# Mutating a minibinder against a Blepharisma stoltei USP domain-containing protein

Target, a USP domain-containing protein from Blepharisma stoltei: MELTKNSMFLINKNEAVVCENNHRKELSEPQVFLTIPDNELGIKDWLNQLENDQKLYKGDDNLFCEDCGHRSDSDIVTKSIKAHEILALCNAKSKNSIGNIPNRVSLGQSQYEIFGIISYSEKHYIAYTREEGIWNEYNDQEVRENKSPNPKTSYMLFYRKTYH

Starting binder: MEEEEEFERRFLKFEERLADLFLSPPKRGSNIIAMYIDFLKHSMAAALEAYLNGDEEEALTIADFQEEGLELFDNDDDEELERIIREFRRRR

The two are predicted to dock like this:
């Protein structure tokens, strides 16, 4: 897929499904954004958990294994997750607050720094951009320098890759 | 081959557009800018999904919506832009 070489937003998560008879199947899950789950984890801890994720599919939730020819208990293990130049995160529909928004996060072997936030509250959007550590707020026709976003109303977060 | 190259070119164009809205935000109402950003995000995700599932016709149809939206946004036609965004989401 040539998009993986040139994309700015693509996030590629590769997984392996291993059945109880040790048959393996590779899954690839390309996305253009990640959804922040409705849980108690902070963004950094969540991203780290995502990279090391392992899930068990057992009993009524087990998966069909083509090599076995029947449903089988399975493990799904994250093999790798790679983002490109821009890492986009969105709030879950059921959650209104993201909590603390880190200025820097890691995903895969890359570091990212926040540069943009979209807030949504009371049917109104407000945009924020960050330059050299300073937030500017774009609220309709008004631009307010040095005005930080409110984490309680933040909806979309945009991080850009840093190079050292 | 030609449809794959066309989709890739158009998809990457809209990625660049989305990034540019944050780097050089136009002096417009923040609500319309953020709504357009939300539209680009959702339409890019839908286009990618269609493309990867082998539905190249649907992927190019979504790219057509994105191009119509770009023209309307650039011409400050906010009412029509909102209408096509709603139409896109209704069909999805």

All structures and binding effects here are computed and would need experimental confirmation.

## Round 1: E15S/S30L

Binder Glu15 hydrogen-bonds to target Ser7 and the backbone of Met8 and Phe9. Binder Ser30 packs against target Tyr138 and Asn139 and bonds to Asp140's backbone.

Consider E15S/S30L, which is predicted to worsen binding greatly. No reliable pose emerges. Serine is probably too short to replace glutamate, and leucine has no hydroxyl to offer, so either could be responsible. The starting design remains the baseline.

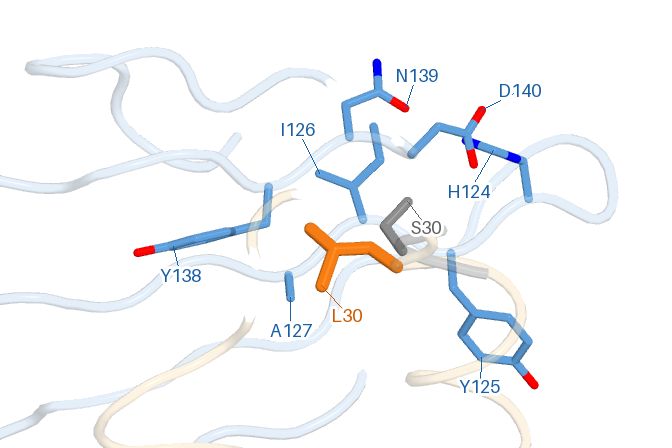
S30L near target Tyr138 and Asp140, overlaid on the earlier pose, with the old side chain gray, the new orange and target residues blue. Dashes in these pictures mark polar contacts in a single prediction; only those that persist from model to model count as bonds in the text.

## Round 2: E15R/P25E

Binder Glu15 is replaced again, along with loop residue Pro25, which rests on target Tyr138.

For this variant, the modelled interface binds far worse, with no dependable pose. Arginine cannot mimic a carboxylate accepting bonds from backbone amides, and losing proline may loosen the loop. Both mutations are dropped.

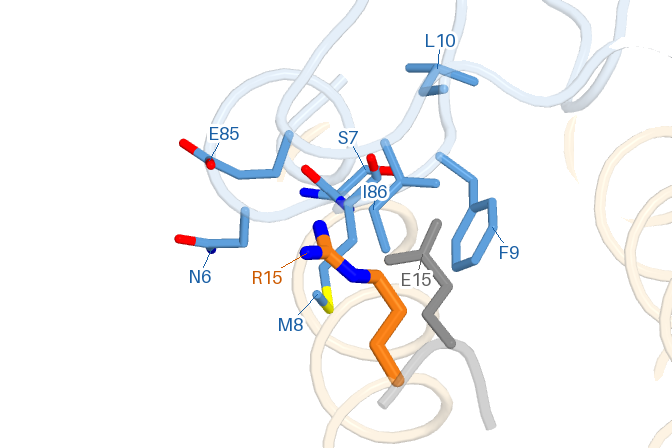
E15R near target Ser7, Met8 and Phe9, overlaid on the earlier pose.

## Round 3: F11L/L18R

In the binder's first helix, Phe11 touches target Leu3, and Leu18 touches target Phe9.

If F11L/L18R is applied, predicted binding falls sharply, and the binder's placement becomes uncertain. Shrinking one hydrophobic side chain and charging another plausibly disrupts this nonpolar face. The baseline stands.

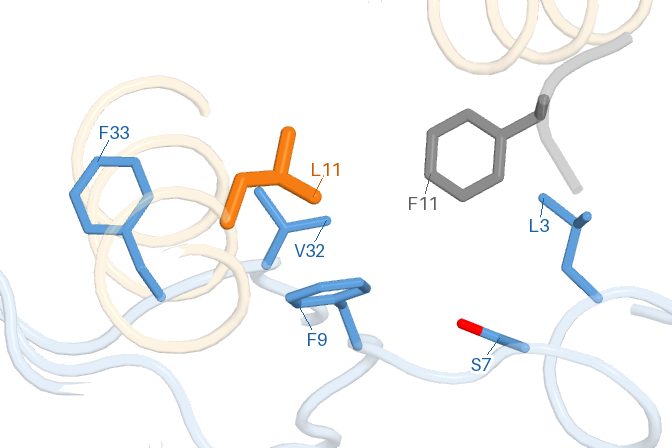
F11L near target Leu3 and Phe9, overlaid on the earlier pose.

## Round 4: F22L/A45S

Binder Phe22 lies against target Phe115, Gly116, Ile118 and Phe158. Ala45, in the binder's second helix, meets target Phe33.

With F22L/A45S, the binder is expected to grip better. Leu22 sits among target Phe9, Phe115 and Phe158, binder Leu23 gains Phe115, and Ser45 only grazes target Val32. Leucine may fit this aromatic cluster more comfortably, though its effect is not isolated. The pair enters the baseline.

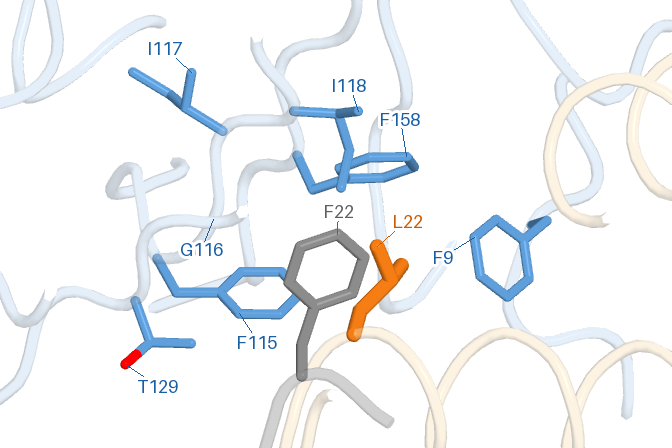
F22L among target Phe9, Phe115 and Phe158.

## Round 5: S30M/L48K

Binder Ser30 now hydrogen-bonds to target Asp140, while binder Leu48 packs against target Leu10 and Gln31.

For this binder, S30M/L48K hinders predicted binding. Met30 touches target Tyr138 but loses the Asp140 bond, and Lys48 shifts to target Pro30, bonding to its backbone. The new contacts apparently do not repay those lost, and neither mutation is kept.

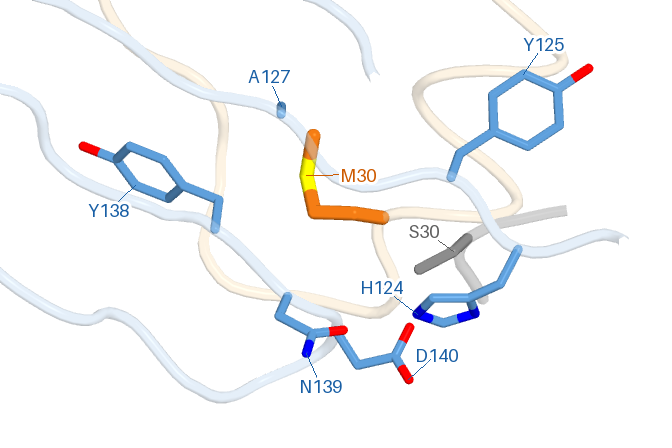
S30M beside target Tyr138 and Asp140.

## Round 6: K41M

Lys41, in the binder's second helix, lies against target Phe33, Cys90 and Met156.

The sequence containing K41M is predicted to bind much more tightly. Met41 nestles among target Val32, Phe33, Ala88, Met156 and Phe158, and binder Ile37 picks up Phe158. Methionine offers lysine's flexible reach without its charge, probably avoiding the cost of burying a cation in an oily pocket. This single mutation joins the baseline.

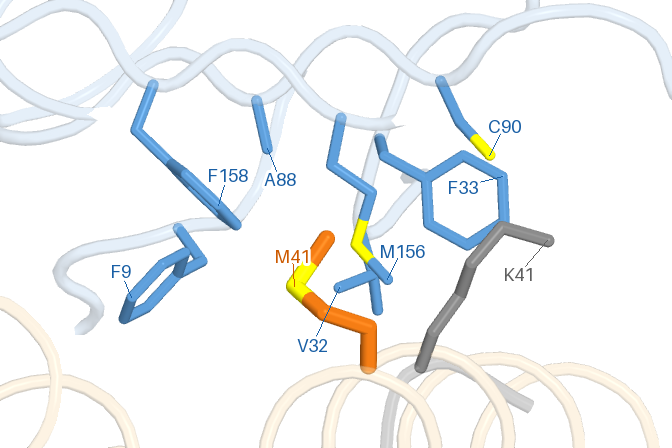
K41M among target Val32, Phe33, Ala88, Met156 and Phe158.

## Round 7: F7N/L22F

Binder Phe7 only brushes target Leu3, while binder Leu22 contacts target Phe9, Phe115 and Phe158.

Consider F7N/L22F, which tends to worsen computed binding. Asn7 makes no lasting contact. Phe22 returns to its former partners and leaves target Phe9, while binder Leu23 loses target Phe115. This supports a preference for leucine at 22, although F7N may contribute. The baseline is unchanged.

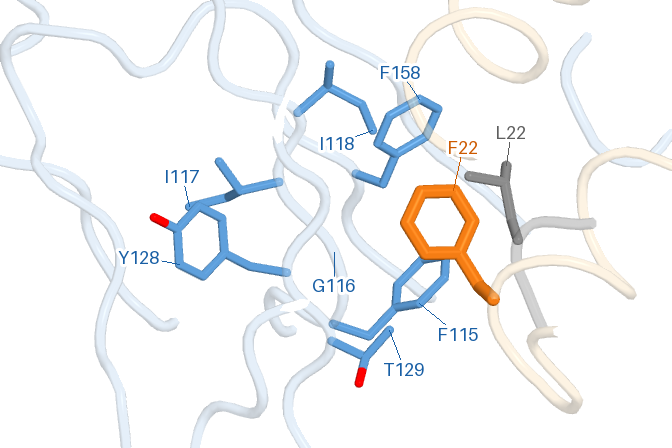
L22F beside target Phe115, Gly116, Ile118 and Phe158.

## Round 8: L23D/M41Y

Binder Leu23 rests on target Phe115, and binder Met41 fills the pocket around target Phe33 and Met156.

For the L23D/M41Y variant, the interface is expected to bind far worse. Asp23 forms a salt bridge with target Arg160, and Tyr41 keeps methionine's partners and adds target Phe9. However, binder Phe11, Ile37 and Met44 lose contacts. The rigid ring may wedge the surfaces apart, or aspartate may sit poorly beside Phe115. Both are discarded.

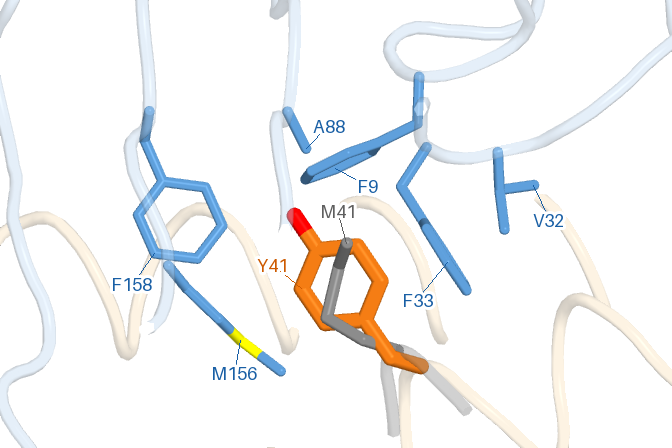
M41Y among target Phe9, Phe33, Met156 and Phe158.

## Round 9: F7Y/Y51F

Binder Phe7 skims target Leu3, and binder Tyr51 has no persistent target partner.

If F7Y/Y51F is applied, predicted binding goes down. Tyr7 packs against target Leu3 and Phe51 reaches target Met1, so the contacts do not explain the decline. The baseline stays.

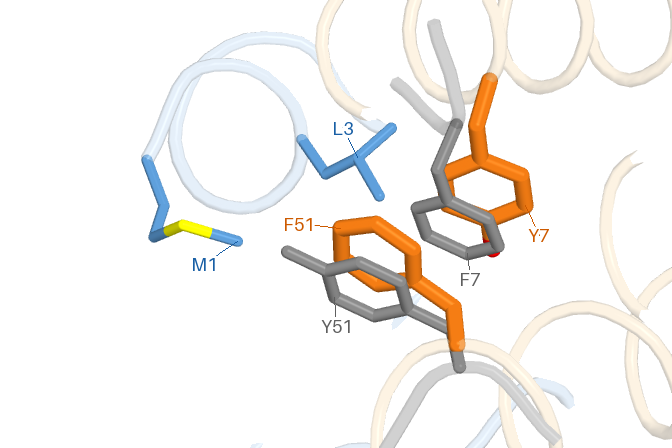
F7Y and Y51F near target Met1 and Leu3.

## Round 10: F7L/L48F

Binder Phe7 lies just within reach of target Leu3, and binder Leu48 now touches target Pro30 and Gln31.

With F7L/L48F, the binder grips worse in the model. Leu7 has no stable contact. Phe48 spreads across target Leu3, Leu10, Pro30 and Val32, while binder Met44 loses Val32. The ring may displace its neighbour, or losing Phe7 may matter. Neither mutation is retained.

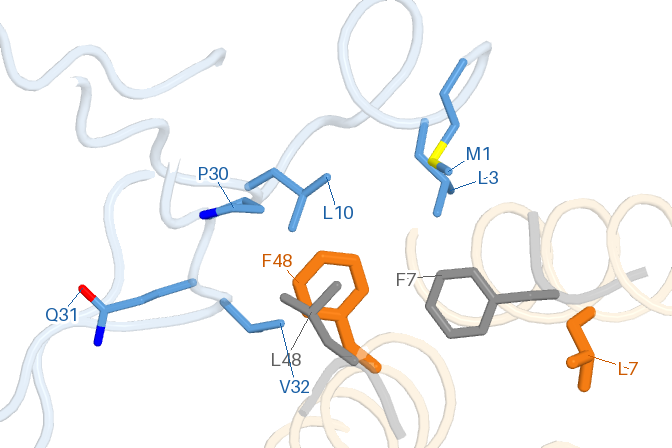
L48F and F7L near target Leu3, Leu10, Pro30 and Val32.

## Round 11: N31S/L52F

Binder Asn31 touches target His124 and hydrogen-bonds to Tyr125's backbone. Binder Leu52 rests on target Pro30.

For this binder, N31S/L52F is predicted to be roughly binding-neutral. Ser31 only grazes target Asp140 and Gln141, while Phe52 keeps Pro30. Asparagine's bond seems dispensable, though new contacts, such as binder Leu48 with target Leu10, could compensate. The baseline holds.

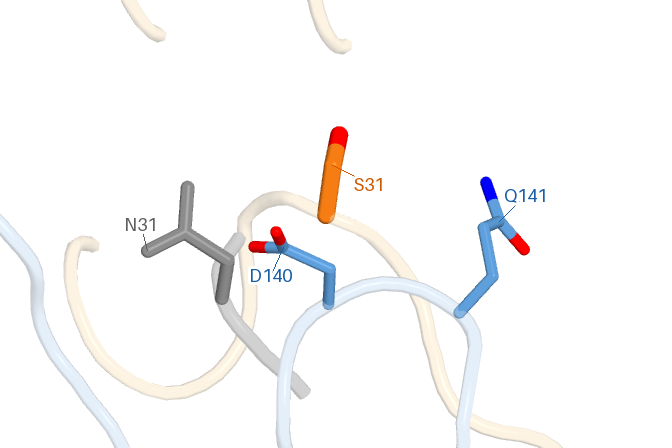
N31S near target Asp140 and Gln141, with the old binder overlaid on the new pose.

## Round 12: N31F

Binder Asn31, beside target His124 and bonded to Tyr125's backbone, now changes alone.

The sequence containing N31F is expected to bind about as tightly. Phe31 packs against both target residues, so aromatic contact perhaps offsets the missing hydrogen bond. Asn31 stays in the baseline.

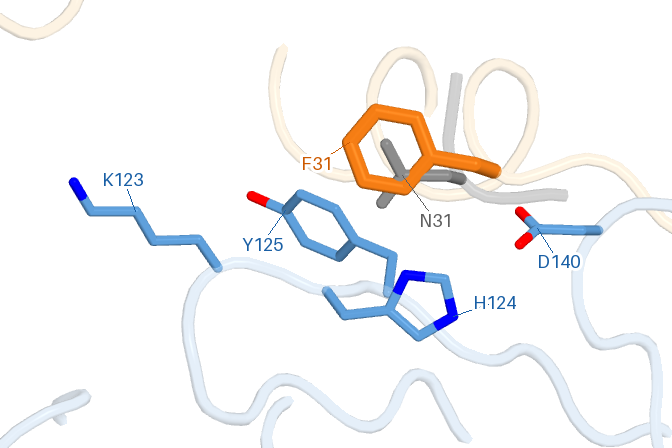
N31F beside target His124 and Tyr125.

## Round 13: G29S/S30A

Binder loop residue Gly29 scarcely meets target Asp140 and Gln141. Ser30, opening the binder's second helix, bonds to the backbone of target Tyr138 and Asp140.

Consider G29S/S30A, which tends to improve predicted binding. Ser29 hydrogen-bonds to target Asp140, while Ala30 packs against Tyr138 and Asp140 and makes a backbone-to-backbone bond with the latter. Replacing glycine may steady the loop while alanine allows a close approach. Both enter the baseline, and the credit cannot be divided.

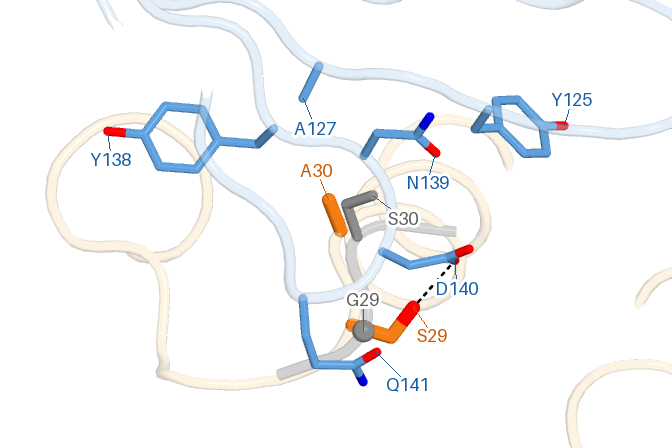
S30A and G29S beside target Tyr138 and Asp140.

## Round 14: L22E/S29N

Binder Leu22 occupies the cluster of target Phe9, Phe115 and Phe158, and binder Ser29 bonds to target Asp140.

For the L22E/S29N variant, the modelled interface binds worse. Asn29 preserves the bond, but Glu22 loses steady contact, and binder Leu23 moves from target Phe115 to Ala127 and Tyr138. A charge facing aromatic rings is the likelier cause. The pair is dropped.

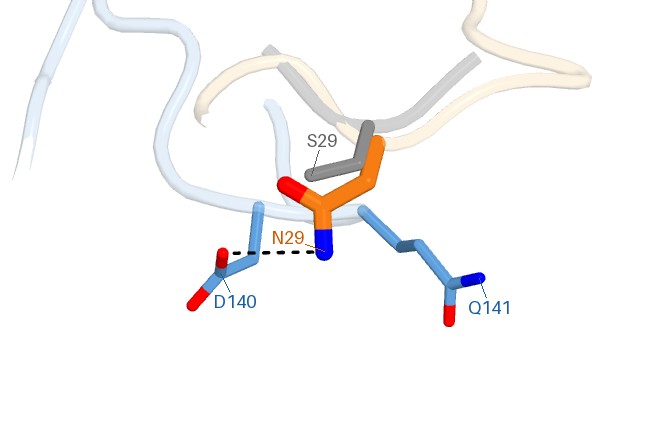
S29N beside target Asp140 and Gln141.

## Round 15: N31Y

Binder Asn31 contacts target His124 and Tyr125, still bonding to the latter's backbone.

If N31Y is applied, predicted binding stays about flat. Tyr31 packs against the same residues without that bond, and binder Ser29 loses its bond to target Asp140. Ring packing may compensate, or these bonds may contribute little. The baseline keeps Asn31.

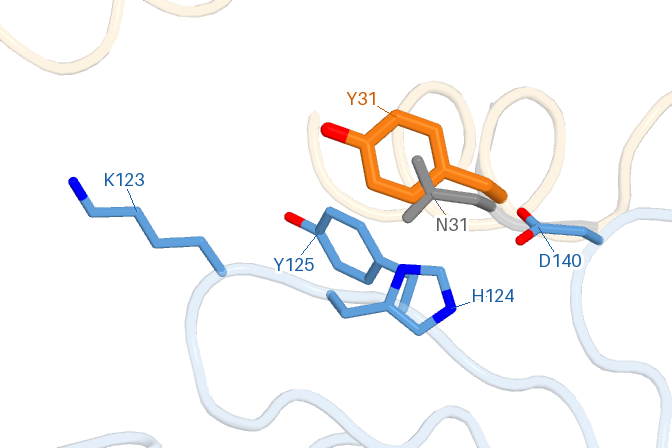
N31Y beside target His124 and Tyr125.

## The final design

The best design carries F22L/G29S/S30A/K41M/A45S and is predicted to bind far better than the start.

Final binder: MEEEEEFERRFLKFEERLADLLLSPPKRSANIIAMYIDFLMHSMSAALEAYLNGDEEEALTIADFQEEGLELFDNDDDEELERIIREFRRRR

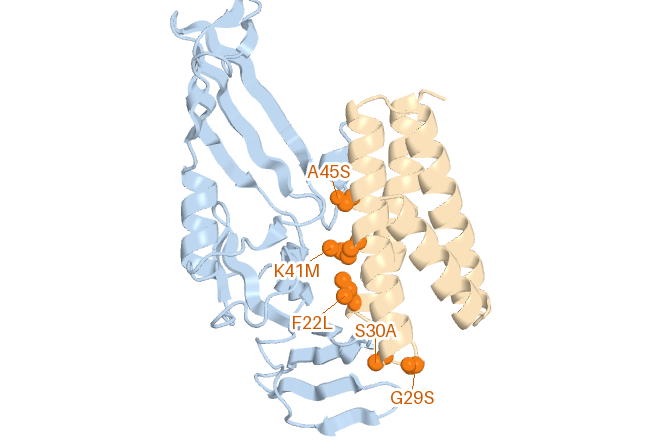
The final complex, with the target pale blue, the binder pale orange and mutated side chains as orange spheres.

## What this target wants

The predictions most clearly favor a flexible, uncharged side chain, methionine, at binder position 41, in the pocket lined by target Val32, Phe33, Ala88, Met156 and Phe158.

Evidence from paired mutations favors leucine at binder 22 against target Phe9, Phe115 and Phe158, and small residues, Ser29 and Ala30, beside target Asp140. It also supports keeping binder Glu15 for bonding to target Ser7 through Phe9, with hydrophobic packing from binder Phe11, Leu18, Leu23 and Leu48. Binder position 31 tolerates polar and aromatic side chains alike.

The predictions argue against charges facing the hydrophobic patches and, more tentatively, against long side chains at binder 30, rings at 41 or 48, and replacing Phe7. Added contacts, even a salt bridge, do not guarantee better predicted binding.